# Tuning a helical minibinder against a SnoaL-like protein

The starting design was a 79-residue minibinder with three helices, set against a mostly helical face of its target, a SnoaL-like domain-containing protein from Actinomycetes.

Target: MSAAEVFAQVDRLDPDAMSALLAEDATMVFGNGDPLVGREAILAGNIAFLGYVKGLRHEIRREWTVGDTTVAETDVTYTRRDDKQVTVPAVSIWRVGGDGLITDFRVFYDPAPVFAP

Starting design: GKKKSRERRQRLERKAKKQYVPMVLRYYREQNARHHHHHHQEEKEKKLSVLVKKIVATDDPEEFDRLNEEFIDLLFSNQ

The binder's first helix ran from target Glu40 past Ala48 and Tyr52 to the stretch from Pro111 to Pro117. Its second helix touched target Pro117, and its third gathered around target Tyr52 and Arg81. All structures and outcomes here were computed rather than measured, and real binding may differ.

## Round 1

A16V, I72E and D73N came first. Binder Ala16 had rested on target Ala44, Ile72 on target Gly51, Tyr52 and Arg81, and Asp73 had grazed that arginine. The variant was predicted to bind more weakly. Binder Glu72 formed a salt bridge with target Arg81 but left Tyr52, suggesting that charge pairing could not replace nonpolar packing.

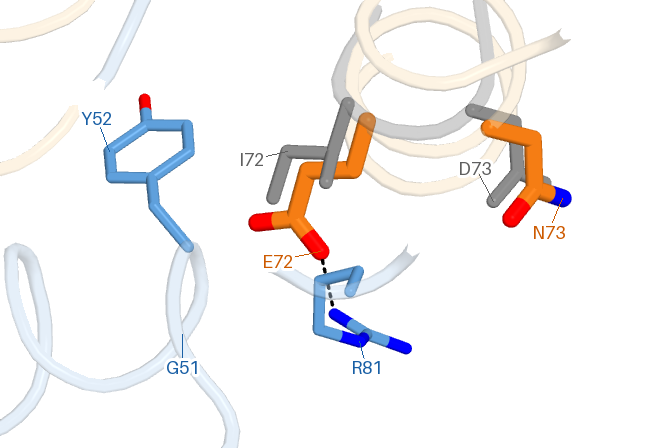
I72E and D73N beside target Gly51, Tyr52 and Arg81, with old side chains gray, new ones orange and target residues blue. Only one of the repeated predictions is pictured each time, with dashes for its possible hydrogen bonds; some don't hold up in repeat predictions, and the text doesn't count them.

## Round 2

Y27F and Q31R changed residues lying along the target's Pro111 to Ala116 stretch, while E69D shortened the partner of target Arg81. Predicted binding was essentially unchanged. Binder Phe27 and Arg31 kept the old packing, and Asp69 lost the salt bridge, which therefore seemed dispensable.

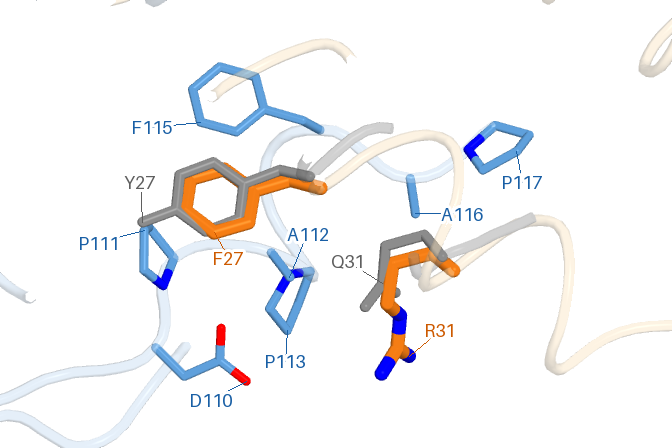
Y27F and Q31R near target Pro111, Ala112, Pro113, Phe115 and Ala116.

## Round 3

E13I replaced a glutamate resting on target Ala44 and Ile47, and N32H an asparagine grazing target Pro117. The pair was predicted to bind about as tightly as the start. Binder Ile13 kept the same neighbors and His32 settled against target Pro117, without evident benefit.

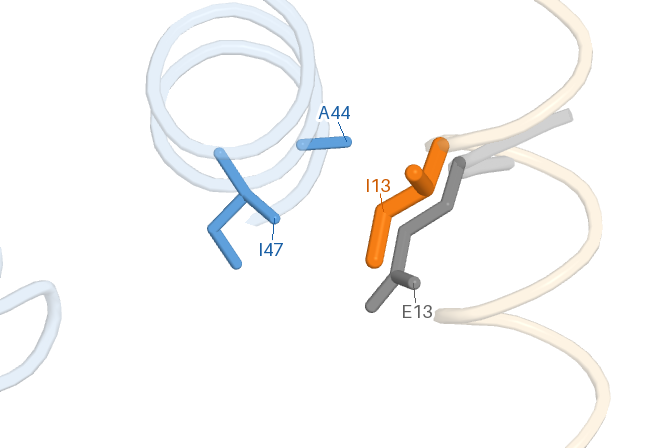
E13I beside target Ala44 and Ile47.

## Round 4

R9K, E69R and I72L altered, respectively, a contact with target Leu43, the bridge to target Arg81, and packing against target Gly51, Tyr52 and Arg81. Weaker binding was predicted. Of these contacts, only the one between binder position 72 and target Tyr52 survived. Leucine may have fitted less well than isoleucine, and the two arginines may have repelled each other.

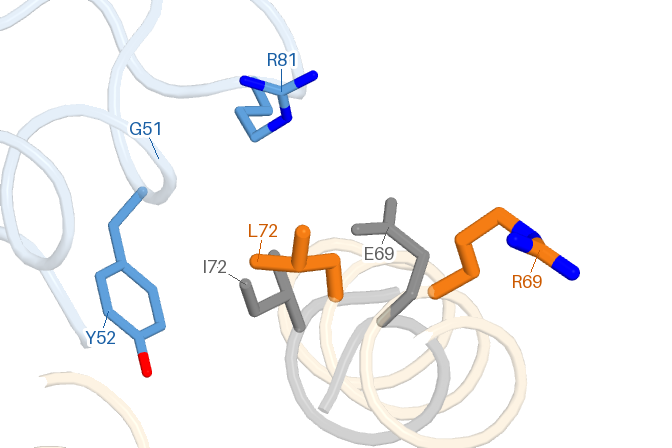
I72L and E69R with target Gly51, Tyr52 and Arg81.

## Round 5

N32D, E69A and F71Y came together. Binder Asn32 had brushed target Pro117, Glu69 had paired with target Arg81, and Phe71 had leaned on target Tyr52. This design was predicted to bind far more weakly. It could not be placed reliably on the target, so no contacts explained the loss.

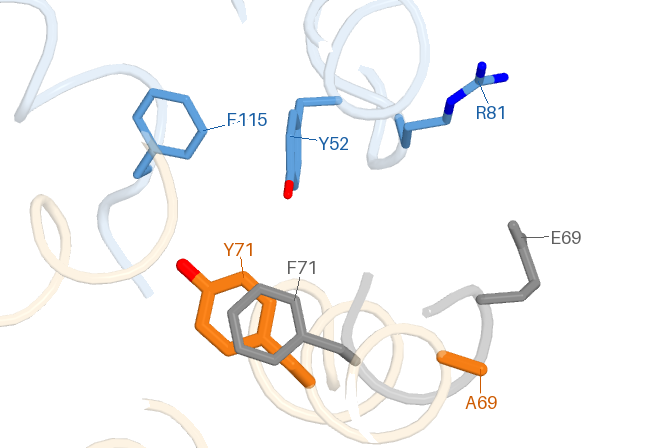
F71Y and E69A near target Tyr52, Arg81 and Phe115.

## Round 6

Y27D removed a ring covering target Pro111, Ala112 and Phe115, while N32L changed the light contact with target Pro117. Predicted binding weakened sharply. Binder Leu32 lay against that proline, but Asp27 no longer reached target Pro111. A carboxylate on this nonpolar patch, near target Asp110, was a plausible cause.

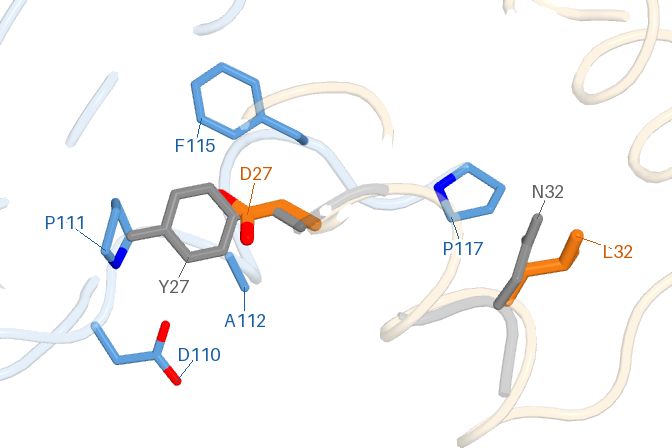
Y27D and N32L with target Asp110, Pro111, Ala112, Phe115 and Pro117.

## Round 7

R8I replaced the salt-bridge partner of target Glu40, Y20E a ring against target Ala48, Phe49 and Tyr52, and F71A another neighbor of that tyrosine. The variant was predicted to bind much more weakly. Its placement was uncertain, though losing two aromatic rings may have stripped the interface's nonpolar center.

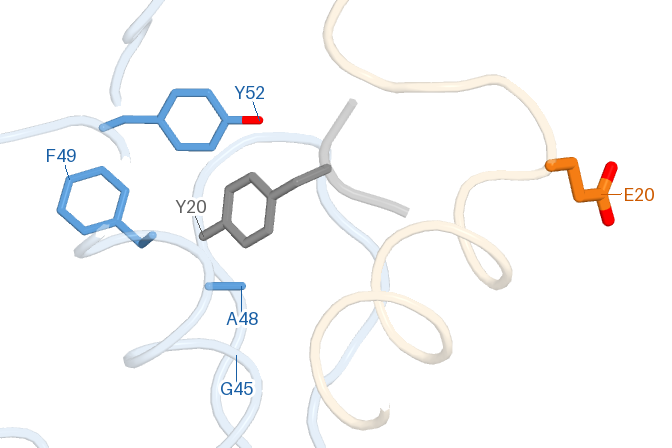
Y20E, laid onto the earlier design's pose, with target Gly45, Ala48, Phe49 and Tyr52.

## Round 8

L12F enlarged a side chain touching target Glu40, and F71L shrank one touching target Tyr52. Far weaker binding was predicted. No dependable arrangement of the complex emerged, so a poor fit at either position remained a guess.

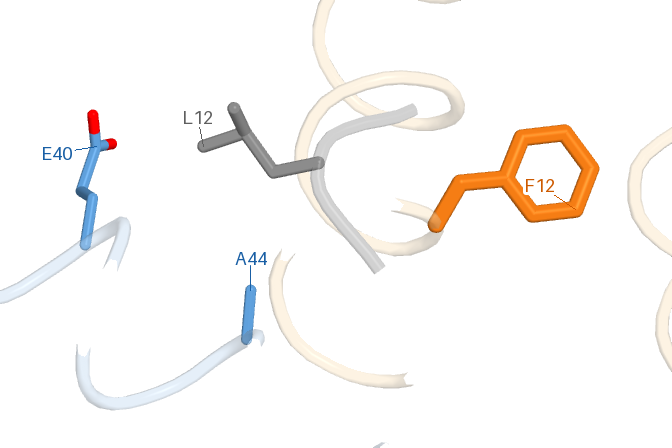
L12F, superimposed on the earlier design's pose, beside target Glu40 and Ala44.

## Round 9

E30I removed a negative charge near target Asp110, while I72S shortened the residue against target Gly51, Tyr52 and Arg81. Together they were predicted to bind much more weakly. Binder Ile30 met target Ala112, Ser72 hydrogen-bonded to target Arg81, and binder Arg34 paired with target Asp110. These gains apparently could not offset the lost isoleucine packing.

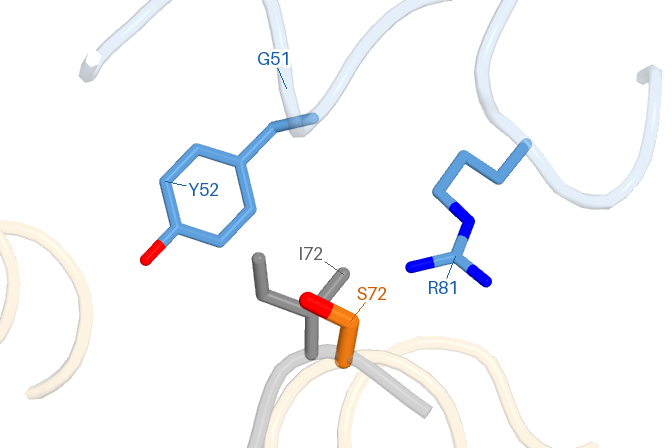
I72S beside target Gly51, Tyr52 and Arg81.

## Round 10

With the start still the current lead, E13I was paired with Y28F. Binder Glu13 had touched target Ala44 and Ile47, and Tyr28 target Ala116 and Pro117. This variant was predicted to bind more tightly, and both substitutions were carried forward.

Binder Ile13 kept its partners, Phe28 retained only target Pro117, and binder Tyr20 gained a hydrogen bond to the backbone of target Gly45. Binder Glu30 also no longer sat close to target Asp110. Less polar side chains plausibly suited these nonpolar surfaces, although E13I had brought no gain alongside N32H.

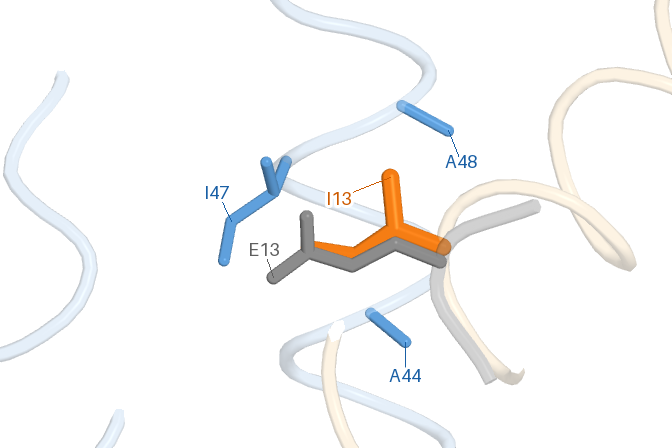
E13I with target Ala44, Ile47 and Ala48.

## Round 11

Next came K17Q, Y20L and Q31E. Binder Lys17 had touched target Ala48, Tyr20 target Gly45, Ala48 and Phe49, and Gln31 target Ala112, Pro113 and Ala116. Tighter binding was predicted, making this the current lead. Binder Leu20 gave up target Gly45, hydrogen bond included, while the other contacts persisted. They did not explain the gain, and no substitution could be credited alone.

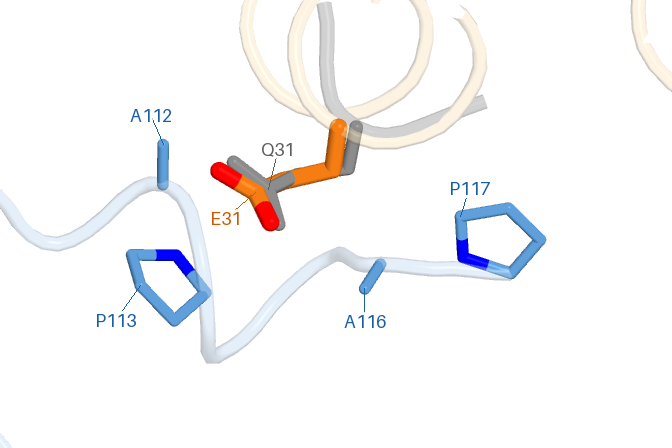
Q31E beside target Ala112, Pro113, Ala116 and Pro117.

## Round 12

Y27S removed the ring over target Pro111, Ala112 and Phe115, and Q79N changed the binder's last residue, which had no lasting contact. Predicted binding matched the current lead. Binder Ser27 lost target Pro111, but binder Met23 now met target Phe115, perhaps compensating.

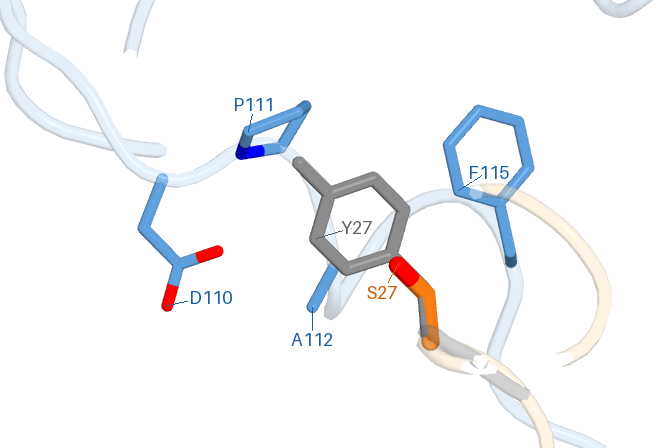
Y27S with target Asp110, Pro111, Ala112 and Phe115.

## Round 13

V21A trimmed a residue grazing target Tyr52, and H37P changed a loop residue outside the interface. Binding was predicted to stay about the same. Binder Ala21 still skimmed the tyrosine and Pro37 remained unengaged, as expected of peripheral positions.

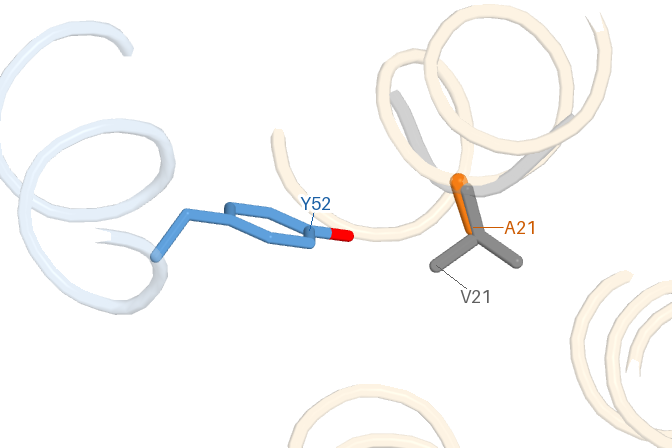
V21A beside target Tyr52.

## Round 14

L12A and Q41L altered contacts with target Glu40 and Pro117, respectively, while H35L changed a residue with no steady partner. The design was predicted to bind more weakly. Binder Leu41 kept its contact and Leu35 brushed target Ala116, but Ala12 only grazed target Glu40 and Ala44. Lost bulk at position 12 was a likely contributor.

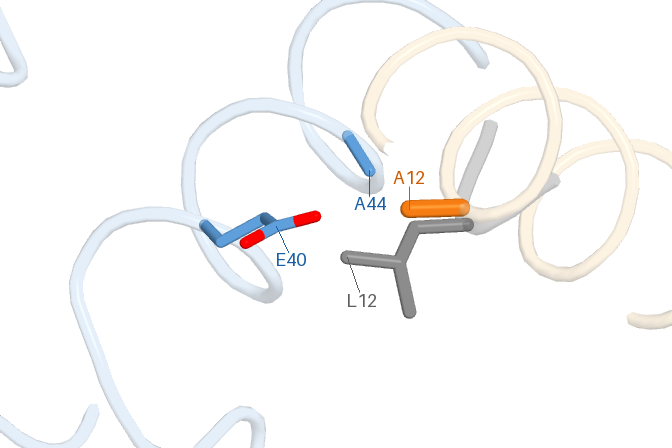
L12A near target Glu40 and Ala44.

## Round 15

R9K, at the contact with target Leu43, joined Y27S over the target's Pro111 patch and Q79N at the free end. The prediction showed no clear change in binding. Binder Lys9 disengaged, suggesting that its contact mattered little, and binder Met23 again reached target Phe115.

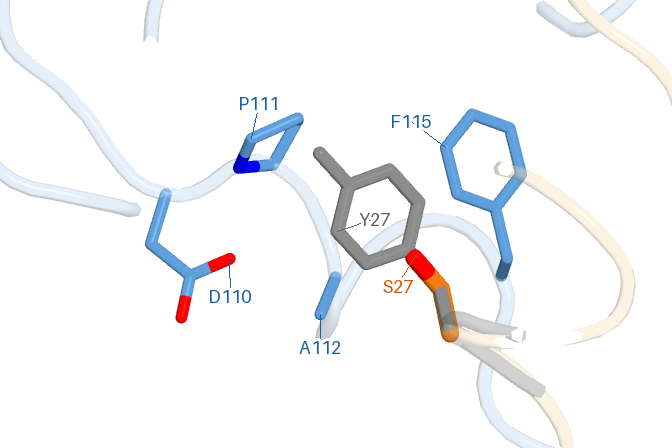
Y27S near target Asp110, Pro111, Ala112 and Phe115.

## Round 16

Y27S, over the same patch, was combined with H36P and H38S, neither at a steady contact. This variant was predicted to bind about as well as the current lead. Binder Pro36 and Ser38 stayed unengaged, while Ser27 and Met23 covered target Phe115, apparently well enough.

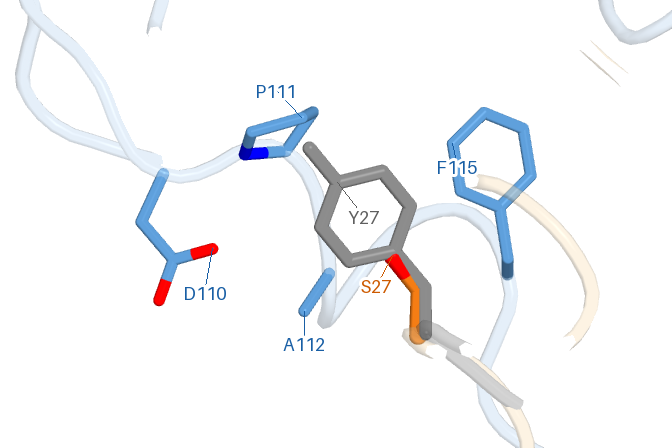
Y27S beside target Asp110, Pro111, Ala112 and Phe115.

## Round 17

L20V shortened the residue on target Ala48 and Phe49, and Y27F removed the hydroxyl from the ring on target Pro111, Ala112 and Phe115. The pair was predicted to bind more weakly. Binder Phe27 kept its contacts, but Val20 traded target Ala48 for Tyr52, and binder Leu75 left that tyrosine. Since Y27F had been tolerated in round 2, valine was the likelier cause.

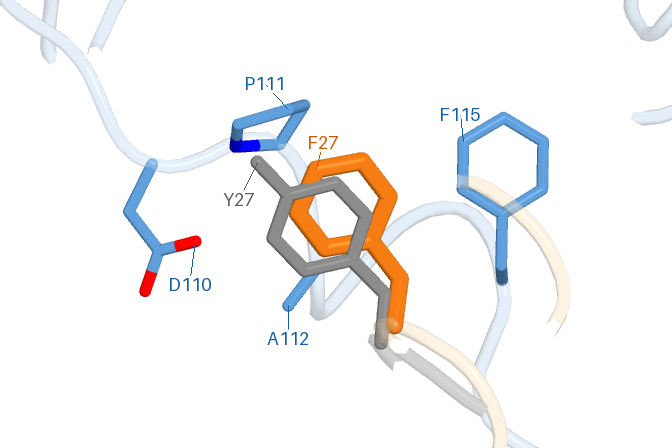
Y27F with target Asp110, Pro111, Ala112 and Phe115.

## The final design and what the target favors

The best design came from round 11. It carried E13I, K17Q, Y20L, Y28F and Q31E, had a confidently modelled interface, and was predicted to bind more tightly than the start.

Final design: GKKKSRERRQRLIRKAQKQLVPMVLRYFREENARHHHHHHQEEKEKKLSVLVKKIVATDDPEEFDRLNEEFIDLLFSNQ

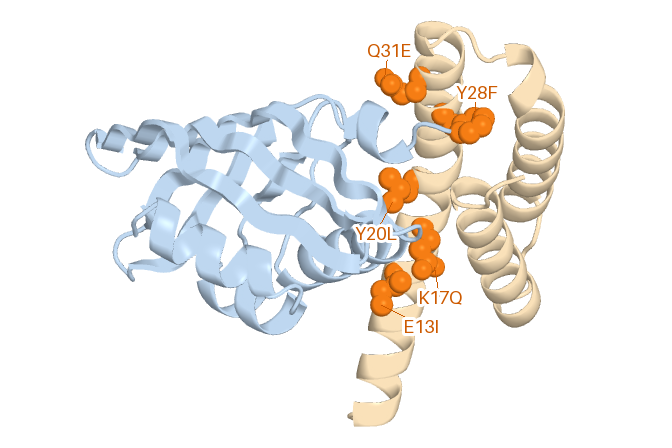
The final complex, with the target pale blue, the binder pale orange and side chains that differ from the start as orange spheres.

The predictions favored a largely nonpolar face on the binder's first helix: Leu12 against target Glu40, Ile13 on target Ala44 and Ile47, Leu20 on target Ala48 and Phe49, and Phe28 on target Pro117. Polar Gln17 and Glu31 fitted alongside them. On the third helix, they favored keeping Phe71 and Ile72 against target Tyr52, which also met the untested binder residues Val24, Leu75 and Phe76. Every variant that changed position 12, 71 or 72 fared worse, though always with other substitutions present.

Binder position 27 accepted tyrosine, serine and probably phenylalanine, and the salt bridge to target Arg81 appeared optional. The predictions argued against acidic residues at binder positions 20, 27 and 72, against valine at 20, and against trading the nonpolar packing around target Tyr52 for new polar contacts.